A binder for this site on the antibiotic biosynthesis monooxygenase from Rhodovarius had to meet several chemical demands at once. A β-strand offered backbone groups for hydrogen bonding, while the surface between the strands and neighbouring helices mixed hydrophobic side chains with amides and charges that are costly to bury without a partner.

The target sequence was: MPVLVLVELRLKPTKRQEIMASVPAFEAATRQEAGCLAFDVMYSSTDVDLMCSVGRWKDRMSAQAHQEADHTVAMIDVALEHGTDAPRFTVVDVG

The starting design, a 90-residue minibinder, was: KVEEIFRIMQKHLMEAAEELAEGRDVKISYYPYISITGNPAFKIEAERKGRALSVKRAIPKDIEEEEIEEEVKKEVEKAKEALKEWLERI

The predicted pose of the binder on its target:
Amino acid sequence: MPVLVLVELRLKPTKRQEIMASVPAFEAATRQEAGCLAFDVMYSSTDVDLMCSVGRWKDRMSAQAHQEADHTVAMIDVALEHGTDAPRFTVVDVG
Amino acid sequence: KVEEIFRIMQKHLMEAAEELAEGRDVKISYYPYISITGNPAFKIEAERKGRALSVKRAIPKDIEEEEIEEEVKKEVEKAKEALKEWLERI
């Protein structure tokens, strides 16, 4: 089952630049994971604190392995420390 | 401790969301939060053809560390089954 996973996070303004600076390395590491078909972090053009990621995964095992990867755990820890609200996840079967 | 609970929630919620979404024309969304009484909690929602059901569950903030995984798994399973049942009716 190919899955699409959307993650939405509102950043604290004082931490926004720090989080954004870590994004390219996070994207690069994620794109190298087995089963990652696409992964991008995007920002709202009108809401500077709104960040989202869109990942497309070959199967649910690949999406689950991503959640356990060191780079993901590190990013989740940063998001929990610096997010205004907890991240919101959306999951859709796109097969 | 709360961060640990949320991390374990995320793992089980993602797994549940993927299972609910598999083979269905449905959008599954979830997020953790802190309840008004200070307990780590989550909301998980299924939406199909303009109809939606949300389920909210909480984990006691004073839970023993060694019980966190089992309690989170149990509460996520309850929410998953409620949503699955609803999806089968509509």

All structures and binding effects described here were predicted by computation, and none was observed in an experiment. In the starting model, the binder's first helix lay across the mixed surface, and its first strand paired with the target backbone at F89 and V91. Each variant was made from, and compared with, the best design at that point, termed the reference.

The substitution Q10E, in the binder's first helix, was predicted to impair binding. Q10 had hydrogen-bonded to target Q67 and rested against target F89, whereas the variant could not be placed with confidence. Glutamate lacks the amide's hydrogen-bond donor, and its charge was probably unwelcome beside an aromatic ring.

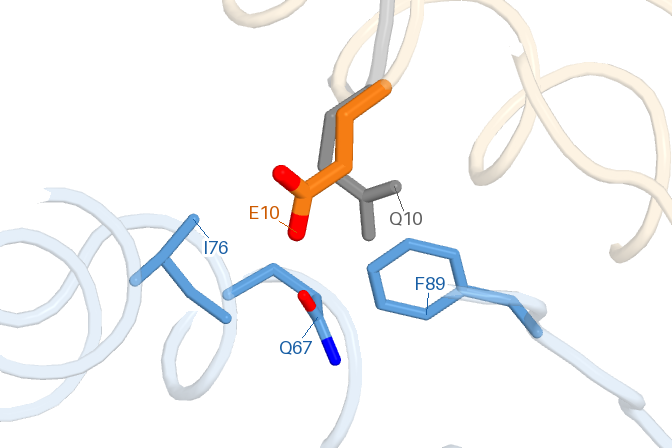
Q10E is shown with the old side chain in gray, the new one in orange, and target Q67, I76 and F89 in blue. The close-ups each come from a single predicted structure, whose polar contacts are dashed; only those that persist from model to model count as bonds in the text.

G23A, in the loop after that helix, scored below the reference. The glycine backbone had hydrogen-bonded to target D93, and no reliable complex emerged with alanine. The loop may have needed a conformation that glycine adopts more easily.

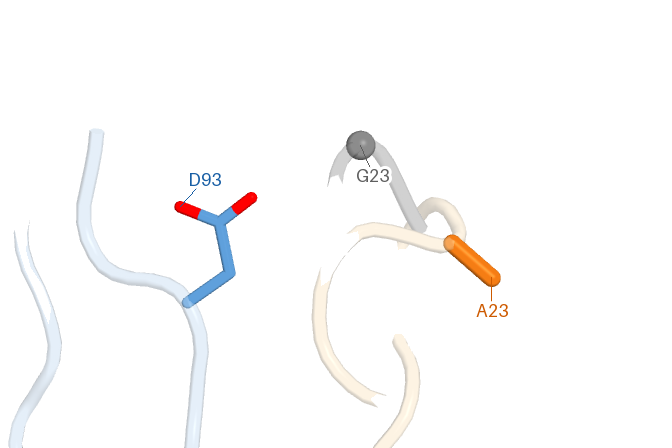
G23A is overlaid on the reference pose beside target D93.

With the helix substitution E19A, predicted affinity decreased. The variant's placement became uncertain, although E19 had only grazed target R60. So slight a contact did not explain the result, though longer-range charge attraction may have contributed.

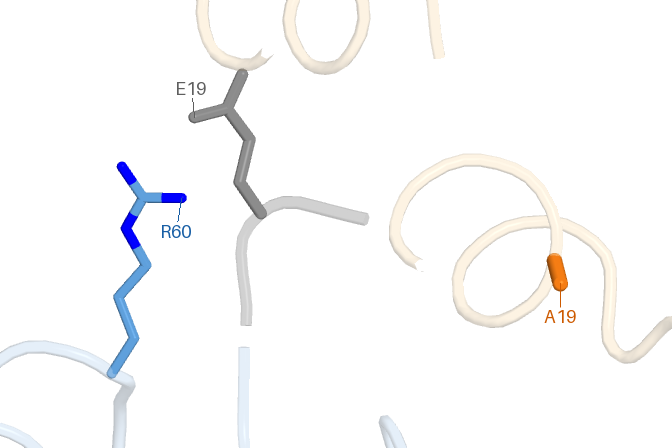
E19A is overlaid on the reference pose near target R60.

The pair E18D and E22R scored below the reference. Binder E18 had leaned on target R60 from the helix, while E22, in the loop, formed a salt bridge with it and touched target M1. The variant had no dependable pose. Repulsion between arginines was a plausible cause, but could not be separated from the shortening at position 18.

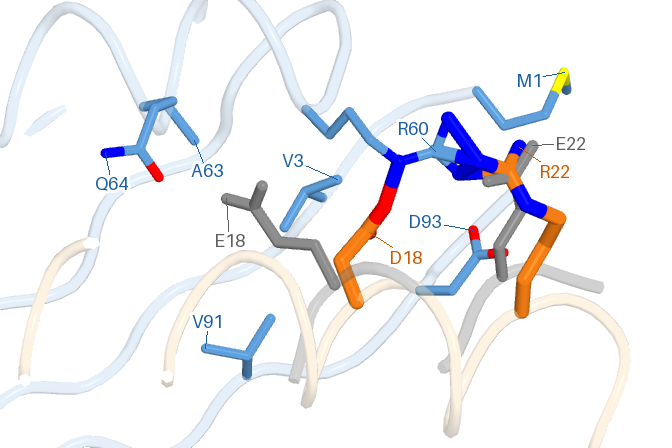
E18D and E22R are shown with target residues including M1, V3, R60 and D93.

I28V, in the binder's first strand, left predicted affinity about the same. Valine preserved the backbone hydrogen bond to target V91, as might be expected of another β-branched, strand-favoring residue. The substitution was not carried forward.

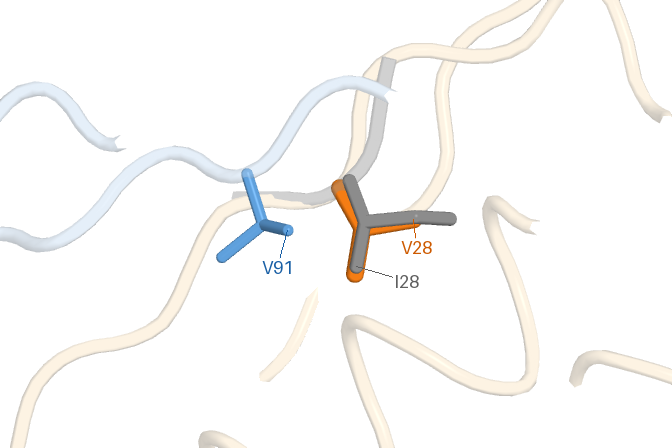
I28V is shown beside target V91.

E22M scored about level with the reference and was likewise set aside. Methionine gave up the contact with target M1 and the salt bridge to R60, settling against target V3 and D93. Binder E18 took over the pairing with R60, which may have offset the loss.

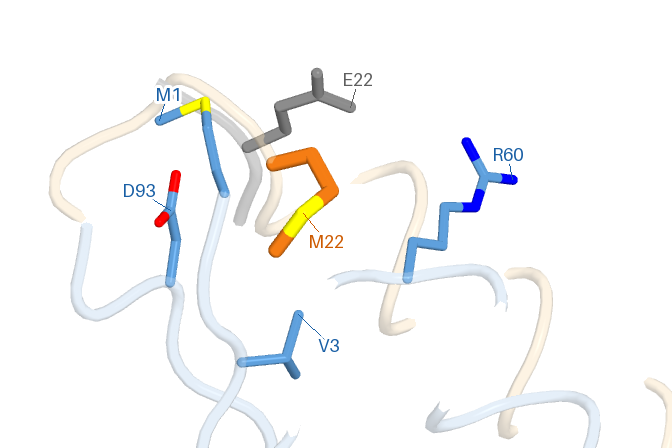
E22M is shown with target M1, V3, R60 and D93.

E18L was predicted to improve binding greatly. Where glutamate had lain against target R60 alone, leucine also reached target V3, A63 and Q64. Binder E15 gained a hydrogen bond to Q64 involving the backbone, while binder M14 lost contact with target V5 and F89. Leucine probably suited the nonpolar surface offered by valine, alanine and the arginine's aliphatic stem, covering it without burying a carboxylate. This variant became the reference.

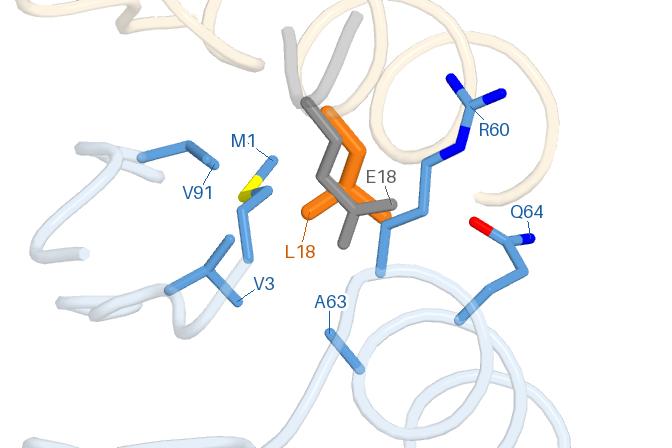
E18L is shown with target residues including V3, R60, A63 and Q64.

Combining K27M with I28T decreased predicted affinity sharply. Binder K27 had lain across target T90 and V92, with I28 paired to target V91, but the variant found no convincing placement. Threonine resembles the tolerated valine in shape, so its polarity was a possible cause, as was removal of the lysine.

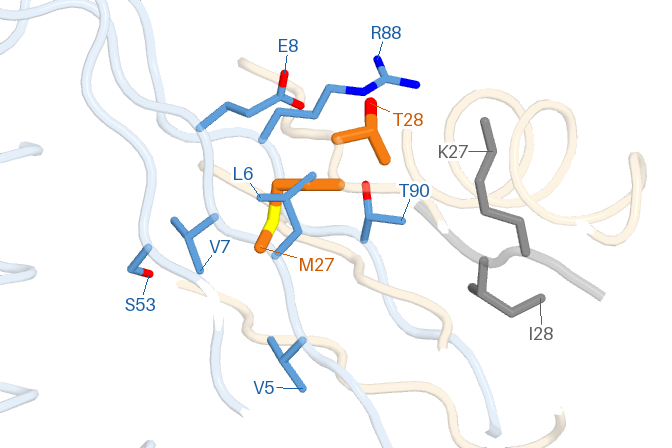
K27M and I28T are overlaid on the reference pose with target residues including V5, R88 and T90.

Y30H with Y31P scored far below the reference. In the binder strand, Y30 had met target F89 through both packing and a backbone hydrogen bond, and Y31 had rested on target R88. No trustworthy complex was obtained. Proline lacks a backbone NH and may have distorted the strand, although its effect was not isolated.

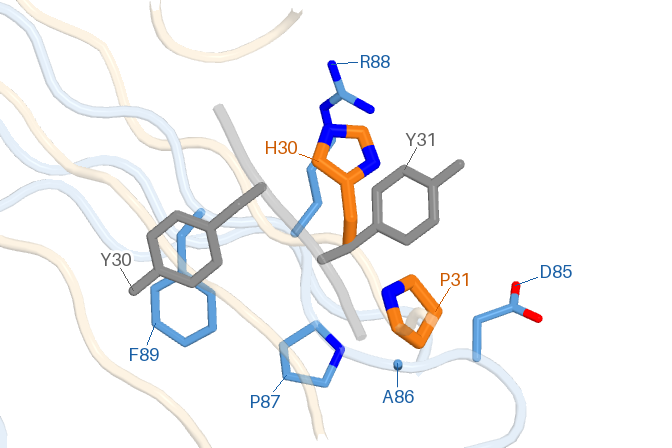
Y30H and Y31P are overlaid on the reference pose beside target D85 to F89.

K27L and Y30Q together were predicted to impair binding severely. Leucine nevertheless still touched target T90 and V92, and glutamine kept both interactions with target F89. Binder S29 moved its hydrogen bond from target R88 to T90, against which it no longer packed, and binder M14 regained F89. These shifts did not readily explain so large a decline, though the lost aromatic surface may have mattered.

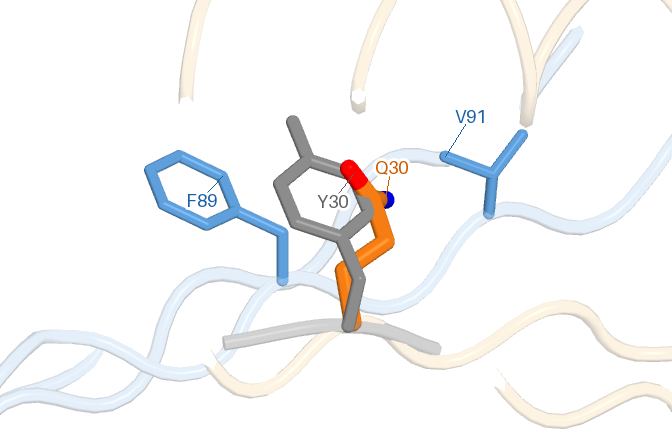
Y30Q is shown with target F89 and V91.

For F6W with R7L, early in the helix, predicted affinity decreased steeply. Binder F6 had contacted target L80, and R7 had formed a salt bridge with target D77. The variant's pose was unresolved, perhaps because leucine left the aspartate unpaired, or because tryptophan was too bulky.

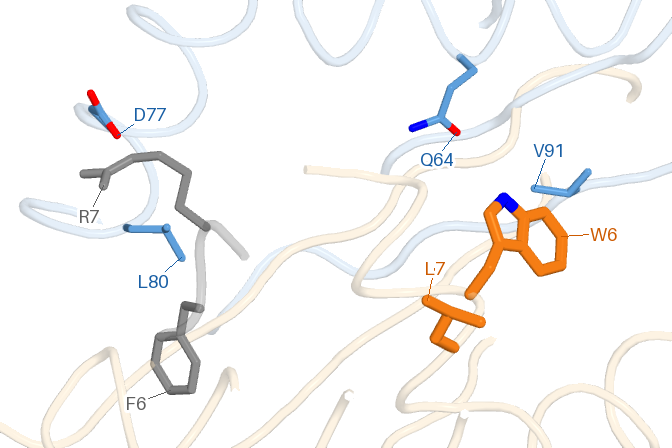
F6W and R7L are overlaid on the reference pose with target Q64, D77, L80 and V91.

The variant carrying V26R and Y31I scored far below the reference. V26, in the binder loop, had only brushed target V91 and V92, whereas Y31 had lain against target R88. With no reliable model of the new complex, the added charge and the loss of an aromatic partner for R88 both remained possible causes.

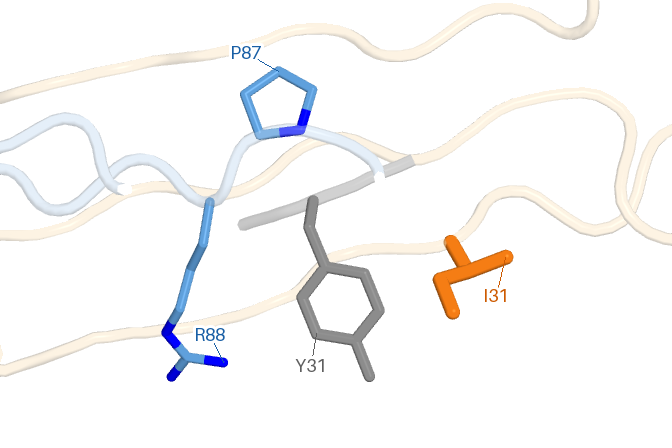
Y31I is overlaid on the reference pose beside target P87 and R88.

Q10I on its own was predicted to impair binding greatly, and it left the binder's position uncertain. An isoleucine side chain could offer hydrophobic surface to target F89 but no hydrogen bond to target Q67. Together with Q10E, this suggested a preference for a neutral amide, although β-branching may also have strained the helix.

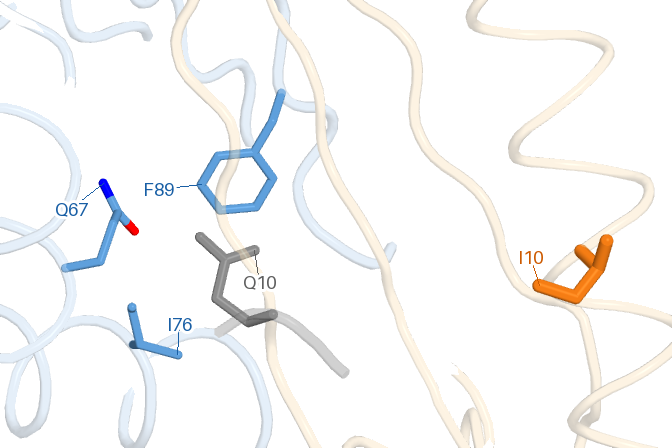
Q10I is overlaid on the reference pose with target Q67, I76 and F89.

E19Q combined with P32L brought a large decrease in predicted affinity. Binder E19 had been at the fringe of target R60, and P32 had sat against target A86. The variant could not be positioned reliably. Like E19A, it removed a negative charge, but losing the proline's rigidity may also have contributed.

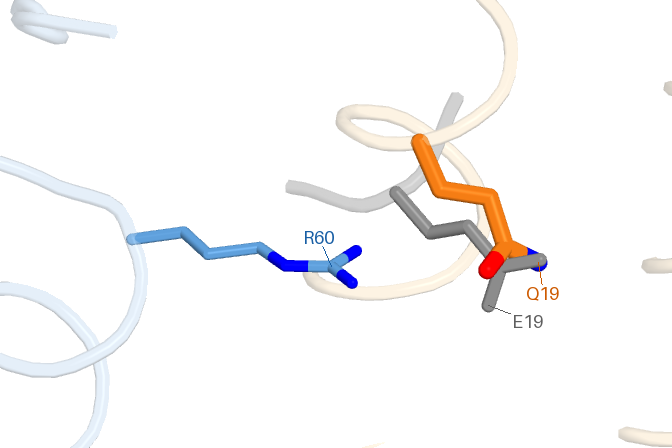
E19Q is overlaid on the reference pose near target R60.

E3M with M14F scored above the reference. Binder E3 had been close to the like-charged target E81, whereas methionine made contact with both L80 and E81. Phenylalanine kept M14's contacts with target Q67 and V91 and added V5, A63 and Q64. Binder R7 also gained packing against target D77, while E15 lost its hydrogen bond to target Q64. Relief of repulsion and fuller hydrophobic packing were both plausible, and neither was tested alone. Both substitutions joined E18L in the new reference.

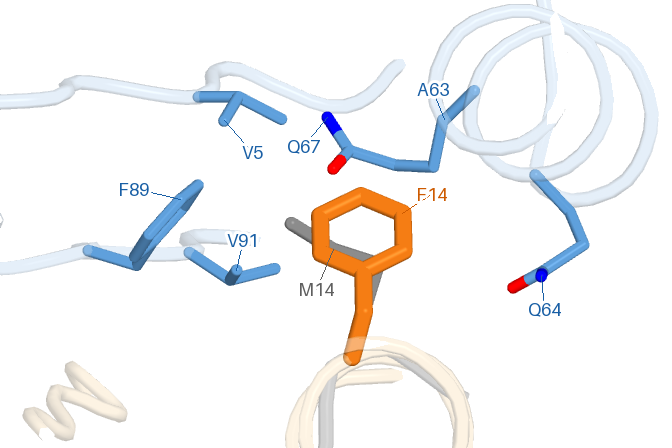
M14F is shown with target V5, A63, Q64, Q67, F89 and V91.

On this background, Q10I with K27I was predicted to impair binding severely. Binder Q10 had bonded to target Q67 while touching I76 and F89, and K27 had spanned target T90 and V92. No credible pose remained. The result agreed with that for Q10I alone, so it revealed little about K27I.

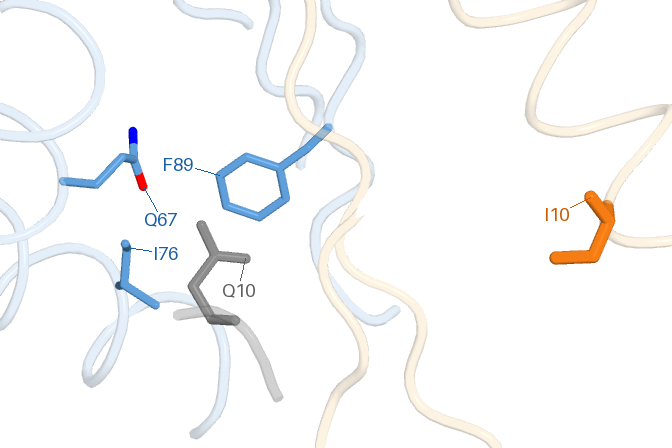
Q10I is superimposed on the reference pose beside target Q67, I76 and F89.

Q10I paired with E15L scored far below the reference. Binder E15 had rested against target Q64, and the variant's placement was again uncertain. Whatever leucine contributed, it did not make up for the probable cost of replacing the glutamine that partnered target Q67.

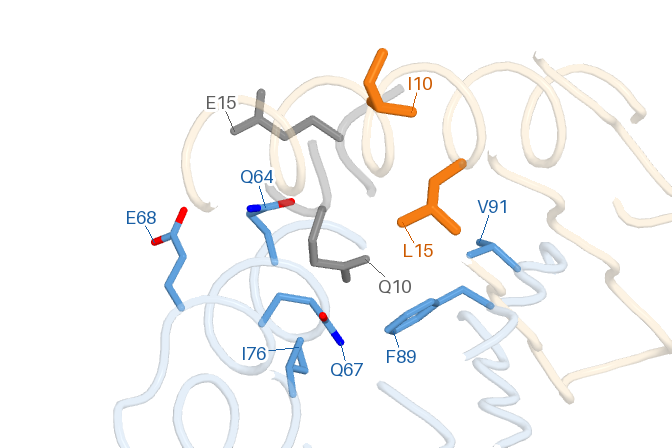
E15L and Q10I are overlaid on the reference pose with target residues including Q64, Q67, I76 and F89.

The best design overall carried E3M, M14F and E18L. It scored far above the starting design, and its interface was predicted with confidence.

Its sequence was: KVMEIFRIMQKHLFEAALELAEGRDVKISYYPYISITGNPAFKIEAERKGRALSVKRAIPKDIEEEEIEEEVKKEVEKAKEALKEWLERI

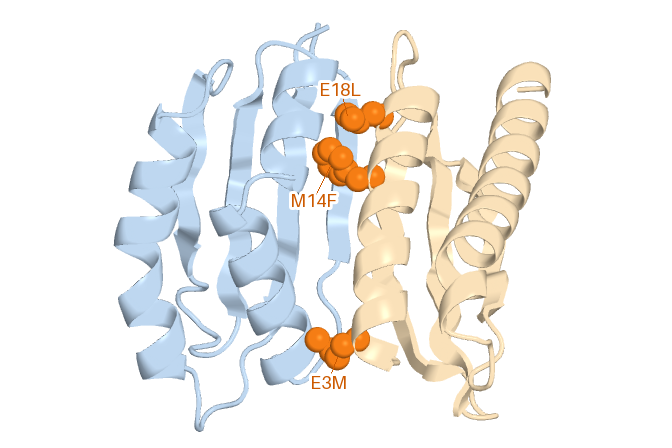
The final complex is shown with the target in pale blue, the binder in pale orange, and the side chains from E3M, M14F and E18L as orange spheres.

Overall, the predictions favored a helix that presented hydrophobic side chains while keeping specific polar partners. The clearest preference was for leucine at binder position 18, against target V3, R60 and Q64. Phenylalanine at 14, reaching target V5 and V91, and methionine at 3, beside target L80 and E81, were supported as a pair. Binder position 10 favored glutamine opposite target Q67, and position 23 favored glycine by target D93. Binder F6 and R7, facing target L80 and D77, were best retained, though they were only changed together.

Along the binder strand, the predictions favored keeping the backbone pairing of positions 28 and 30 with target V91 and F89, with isoleucine or valine at 28. Paired substitutions also argued, less directly, for retaining binder K27, Y30, Y31 and P32. The changes to avoid were glutamate or isoleucine at 10 and alanine at 19 or 23, and, more tentatively, a positive charge near target R60 or a new proline within the pairing strand.